Substitutions in a minibinder directed at a HigA family antidote protein

The target was an addiction module antidote protein of the HigA family from Chloroflexota, possibly a single domain of it.

Target sequence: MTSTRTARPESDLLIHPGELLAEELEIRGLTQRELATAMERPVQAINEIVKGKKSITAETAVQLEDALGIPAHLWLNMQSTFDLRRARQARQAPNDTTKRAARKSA

The site comprised the target's N-terminal segment, a glutamate-rich helix and a later helical stretch. The binder had 88 residues and two helices.

Starting binder sequence: PSEKMKKKIEKAQEKVKKAIEIAYDIEDVLDDIEDEIEEMIKEAKPDSKESKILKEILENHHKTQLSVASVKSRLKITLQQLIDLHNA

Computed backbone of the complex, before any changes:
Amino acid sequence: MTSTRTARPESDLLIHPGELLAEELEIRGLTQRELATAMERPVQAINEIVKGKKSITAETAVQLEDALGIPAHLWLNMQSTFDLRRARQARQAPNDTTKRAARKSA
Amino acid sequence: PSEKMKKKIEKAQEKVKKAIEIAYDIEDVLDDIEDEIEEMIKEAKPDSKESKILKEILENHHKTQLSVASVKSRLKITLQQLIDLHNA
């Protein structure tokens, strides 16, 4: 039985790759600074990825695989899926068609 | 994948999404429980037997929180793998 708790045409559920990274750090008991050291990156880069201010690049994805064991292609695919969903949602949300329909029926 | 297989994958995706949402709901309740335990510790006399038992309860509660986070993380990975399979 497919529950519709996620019921609107597309689920609001969106895997945020930075959020997943933060979750993995918490599970493993690793700080952002410790991860940054393992990746030979500035801690600010890790923080920006976690906050969604910086995308995961192929180089970063390989570094994350080496450090955490989660395959690089999964990081890249999560980033692509997130970016596509965000772009599509932005086109739907600011689309005046929905607002025009509501005003028209008012 | 075949159109029949894609429909099966889509059904699995929806179930995994629901499981992730349930995990988020569990995390919210676990946060509330943590707050209650922390308030009890503040009300207990420092270094009392009661305070020490409450801290042990809190330690176990944190392990429960980590377990749920792990389930949520693995479910998110499964969802992405299903997305990748659908697009293969």

All structures, and all gains, losses and neutral effects, were computational estimates rather than measurements. Each variant was made from and compared with the best design so far, termed the parent. Substitutions always refer to the binder, and target residues are identified as such.

Variant 1. The predicted outcome of E21N, K72E and K76Y for engagement of the target was a large loss. In the parent's second helix, Lys72 formed a salt bridge with target Glu23, while Lys76 paired with target Glu19 and Glu23 and lay against target Ile15 and Leu20. Binder Glu21 had no stable contact. The variant could not be placed reliably, plausibly because one positive charge facing these glutamates was removed and another reversed.

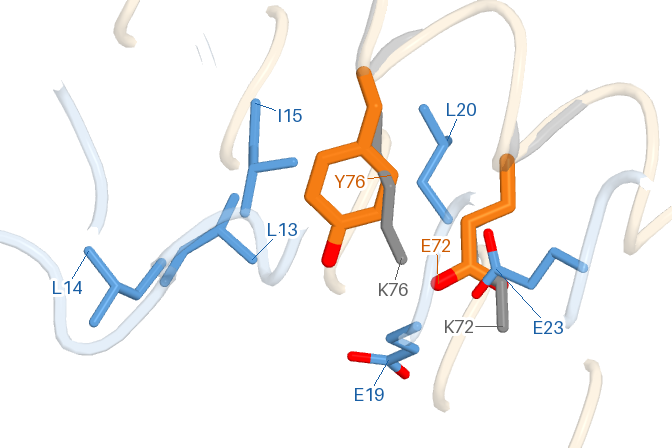
K76Y and K72E overlaid on the parent's pose near target Ile15, Glu19, Leu20 and Glu23, with old side chains gray, new ones orange and target residues blue. These views use one predicted model apiece and draw its polar contacts as dashes; only those that persist from model to model count as bonds in the text.

Variant 2. The binder with V29P, I53E and H61N was expected to bind about as avidly as the parent. None of these positions held a persistent contact before or after. Elsewhere, binder Tyr24 and Leu79 gained packing against target Pro9 and Leu13, respectively, without evident benefit. The parent was retained.

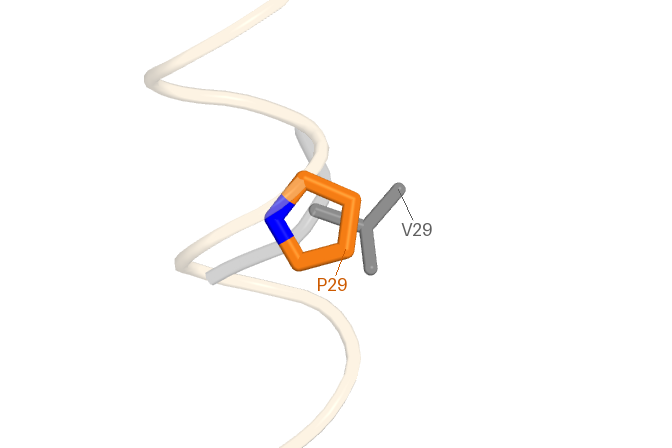
V29P, with the parent overlaid on the new pose and no target residue near enough to draw.

Variant 3. The substitutions E21N, D31F and A69K were made, and the computed outcome for binding was an improvement. Binder Ala69 had contacted only target Ile27, whereas Lys69 extended across target Glu23, Glu26 and Ile27 and formed a salt bridge with that Glu26. In the binder's first helix, Asn21 grazed target Leu13, and position 31 remained out of contact. Lysine, offering both an aliphatic stem and a complementary charge, was the likeliest contributor, although it was not tested alone. This variant became the parent.

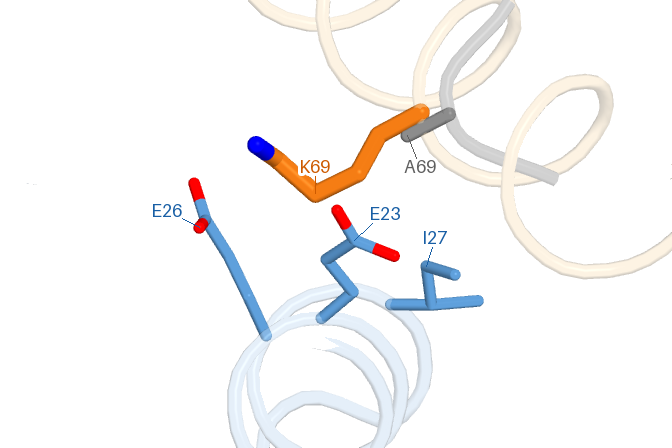
A69K beside target Glu23, Glu26 and Ile27.

Variant 4. The L66N, K76I and D84T variant was predicted to engage the target far less strongly than the parent. No dependable binding mode emerged. In the parent, Leu66 rested on target Glu26 and Asp84 hydrogen-bonded to target Asn77. Isoleucine could not reproduce the two salt bridges of binder Lys76, but any of the three substitutions may have contributed.

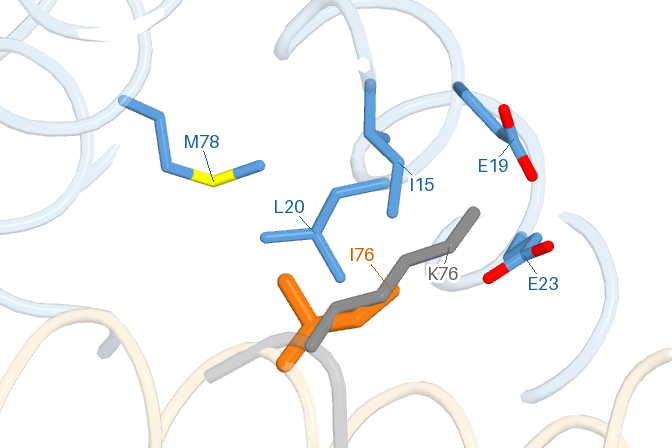
K76I among target Ile15, Glu19, Leu20, Glu23 and Met78.

Variant 5. Together, N21E, F31D and K69M severely compromised predicted affinity. The first two restored starting residues that made little or no contact. Binder Met69 still covered target Glu23, Glu26 and Ile27 but lacked the salt bridge, suggesting that this position needed charge as well as length.

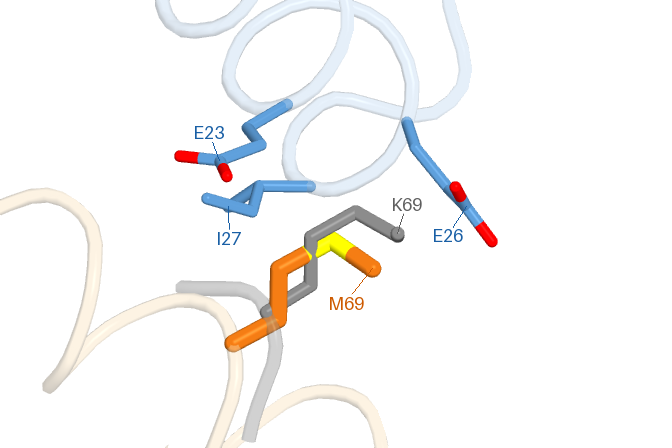
K69M beside target Glu23, Glu26 and Ile27.

Variant 6. The E14A, R74K and D84S variant was modelled as a worse binder than the parent. Binder Ser84 only brushed target His73, Leu74 and Asn77, without the aspartate's hydrogen bond. Nearby, binder Gln80 lost its packing against target Asn77 and its hydrogen bond to target Thr81. E14A removed a marginal contact with target Ser11, and binder position 74 stayed unengaged. Loosening at the end of the second helix was therefore a reasonable explanation.

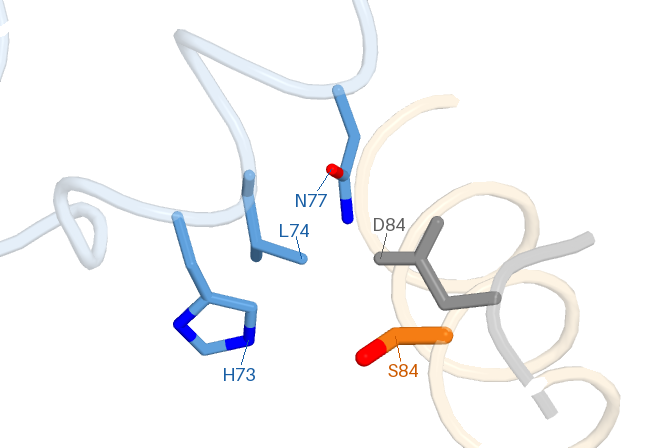
D84S near target His73, Leu74 and Asn77.

Variant 7. The computed outcome of M40K, S48G and A88Q for target engagement was an improvement. Binder position 40 lay in the first helix and the other two in loops. None made a lasting contact in either design, so the contacts did not explain the gain. All three substitutions were carried forward in the new parent.

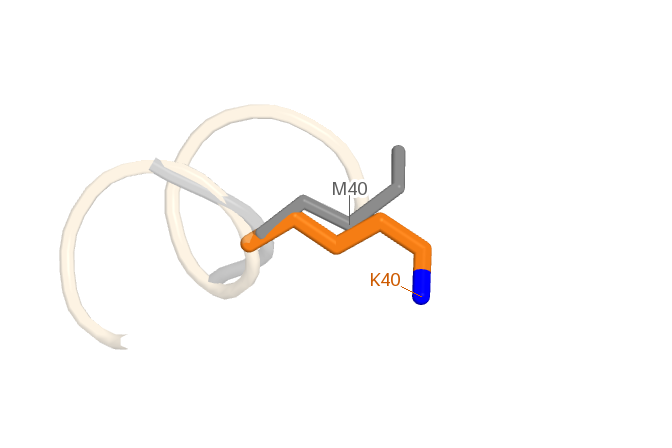
M40K, with the earlier binder overlaid on the new pose and no target residue within drawing range.

Variant 8. The binder with K69S, S73Y and I83H was expected to bind far less avidly than the parent. Its position on the target was uncertain. Serine could not keep the salt bridge of binder Lys69, and tyrosine may have been too bulky where binder Ser73 had hydrogen-bonded to target Glu24. Binder Ile83 had made only glancing contact with target Thr81.

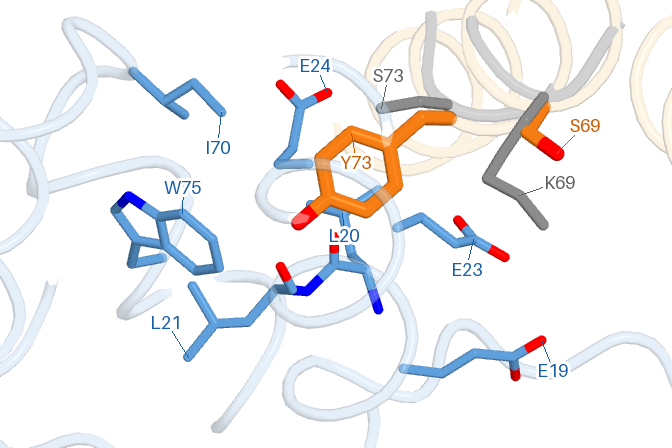
S73Y and K69S overlaid on the parent's pose, near target Leu20, Glu23, Glu24 and Ile70.

Variant 9. The substitutions N21M, S73Y and D84T were introduced, and predicted binding declined steeply. The model gave no trustworthy arrangement of the complex. Binder Asn21 had merely skimmed the target's N-terminal segment, whereas binder Ser73 and Asp84 had each supplied a hydrogen bond. Crowding by tyrosine was again plausible, now with binder Lys69 intact, although D84T had also appeared in an earlier loss.

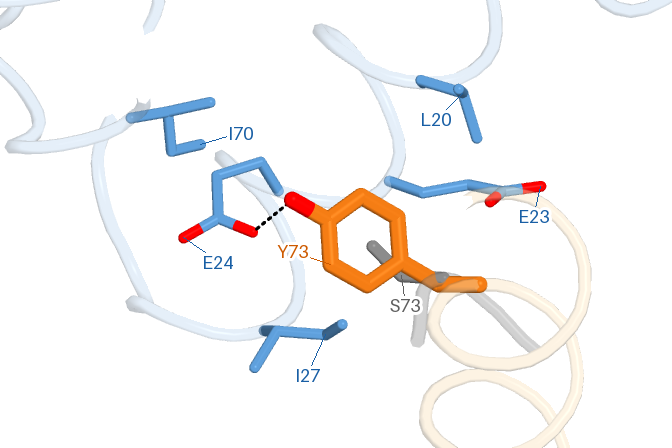
S73Y among target Leu20, Glu23, Glu24, Ile27 and Ile70.

Variant 10. As modelled, the D25I, K72H and R74A variant engaged the target much less strongly than the parent. Histidine, shorter than lysine and mostly neutral, lost the salt bridge to target Glu23. Binder Tyr24 and Lys76 also lost their hydrogen bond and salt bridge, respectively, to target Glu19. D25I removed a faint contact with target Thr6. R74A removed a like charge near target Arg28, but any relief was apparently outweighed by the disrupted polar network.

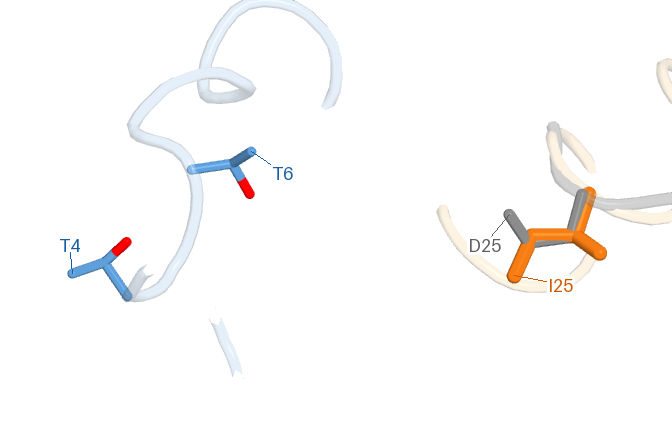
D25I near target Thr4 and Thr6.

Variant 11. The combination of N21E, V29P and I33V left predicted affinity about unchanged. Binder Glu21 replaced light contacts with a salt bridge to target Arg8, a hydrogen bond to target Ser11 and packing against target Arg8 and Leu14. The pose shifted, however, and binder Lys17 and Ile20 moved from target Leu13 to Leu14. V29P lost a slight contact with target Thr2, and binder position 33 made none. One arrangement seemed to have been exchanged for an equivalent one, and the parent was kept.

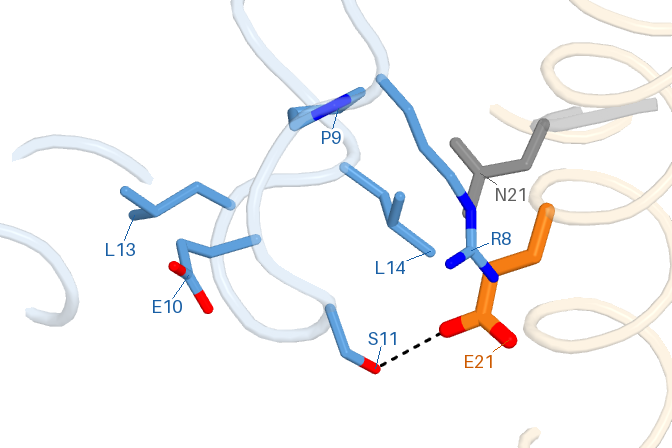
N21E near target Arg8, Ser11, Leu13 and Leu14.

Variant 12. The V29N, S70Y and K76L variant was predicted to be a far worse binder than the parent. Binder Leu76 preserved packing against target Ile15 and Leu20 but formed neither salt bridge, and binder Leu79 lost contact with target Ile15. Binder Tyr70 met target Ile27 as the serine had, while binder Asn29 had no stable partner. A new salt bridge from binder Lys69 to target Glu23 did not compensate, suggesting that nonpolar contact alone was insufficient at position 76.

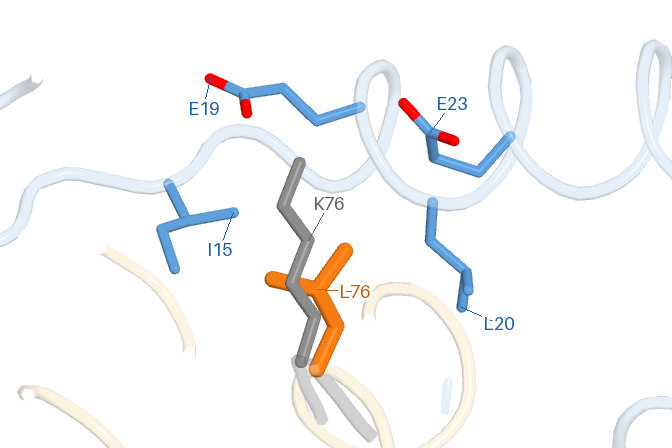
K76L among target Ile15, Glu19, Leu20 and Glu23.

Variant 13. The predicted outcome of Y24E, D32W and L79W was a large loss of engagement. Binder Tyr24 had lain against target Arg5 and hydrogen-bonded to target Glu19. Glutamate did neither, and may have been repelled by the acidic helix. L79W exchanged contact with target Ile15 for target Leu13, Thr81 and Arg85, while binder position 32 stayed outside the interface. The lost tyrosine and the added bulk could not be assessed separately.

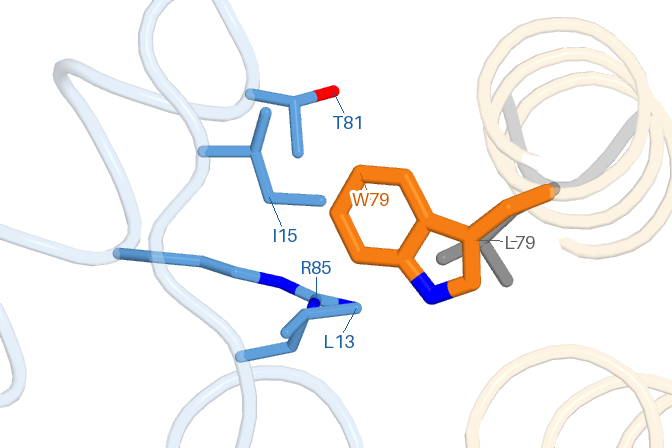
L79W among target Leu13, Ile15, Thr81 and Arg85.

Variant 14. The binder with D25Y, K76H and D84K was expected to bind much less avidly than the parent. No reliable pose was obtained. Binder Asp25 had been peripheral, so the more probable causes were loss of the Lys76 charge facing target Glu19 and Glu23 and replacement of the aspartate bonded to target Asn77.

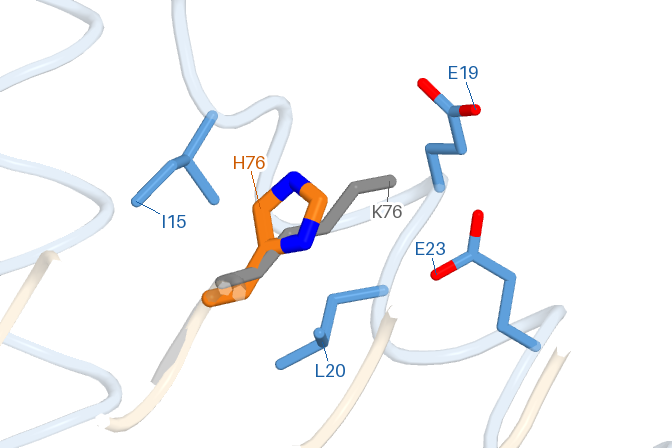
K76H overlaid on the parent's pose, with target Ile15, Glu19, Leu20 and Glu23.

Variant 15. The substitutions Y24Q, D28H and Q81F were made, and computed binding declined. Binder Gln24 kept neither of the tyrosine's contacts, and D28H removed packing against target Ser3. Binder Phe81 settled against target Leu74, which the glutamine had only grazed, and binder Ile77 and Gln80 joined it there. These additions apparently failed to offset the losses on the first helix.

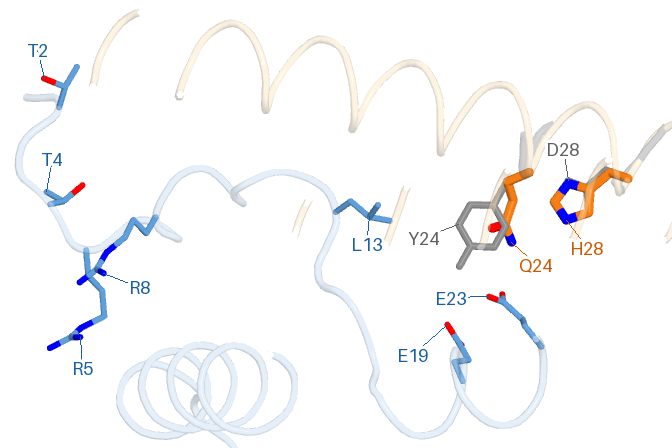
Y24Q and D28H near target Thr4, Arg5, Arg8 and Glu19.

Variant 16. The E3P, S67A and Q81M variant was predicted to engage the target about as strongly as the parent. Binder positions 3 and 67 had no consistent contacts in either design. Binder Met81 made fuller contact with target Leu74, but extra nonpolar packing there seemed to add little, and the substitutions were not retained.

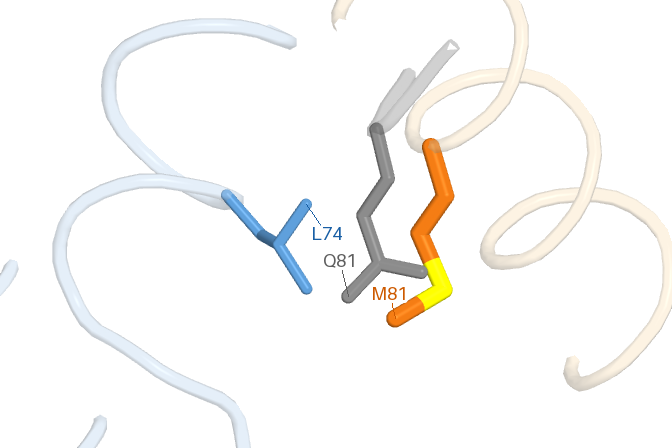
Q81M beside target Leu74.

The best design overall was variant 7, which carried E21N, D31F, M40K, S48G, A69K and A88Q. It was predicted to bind far better than the starting design, and its interface was modelled with confidence.

Final binder sequence: PSEKMKKKIEKAQEKVKKAINIAYDIEDVLFDIEDEIEEKIKEAKPDGKESKILKEILENHHKTQLSVKSVKSRLKITLQQLIDLHNQ

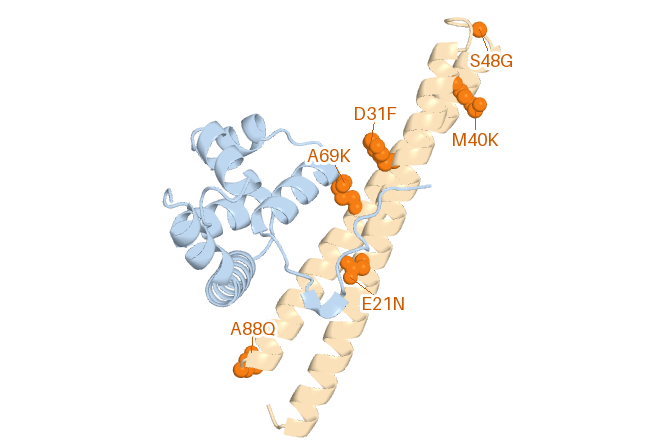
The final complex, with the target pale blue, the binder pale orange and side chains that differ from the start as orange spheres.

The predictions favored a row of lysines at binder positions 69, 72 and 76, facing target Glu19, Glu23 and Glu26. The best design supported these with hydrogen bonds from a small Ser73 to target Glu24, an aromatic Tyr24 to target Glu19, Gln80 to target Thr81 and Asp84 to target Asn77. Aliphatic binder residues Ile20, Leu66, Ile77 and Leu79 supplied packing. Because substitutions came in groups, individual requirements remained inferences. With that caveat, the predictions argued against neutralizing or reversing any of the three lysines, placing bulky rings at binder positions 73 or 79, and replacing binder Tyr24 or Asp84.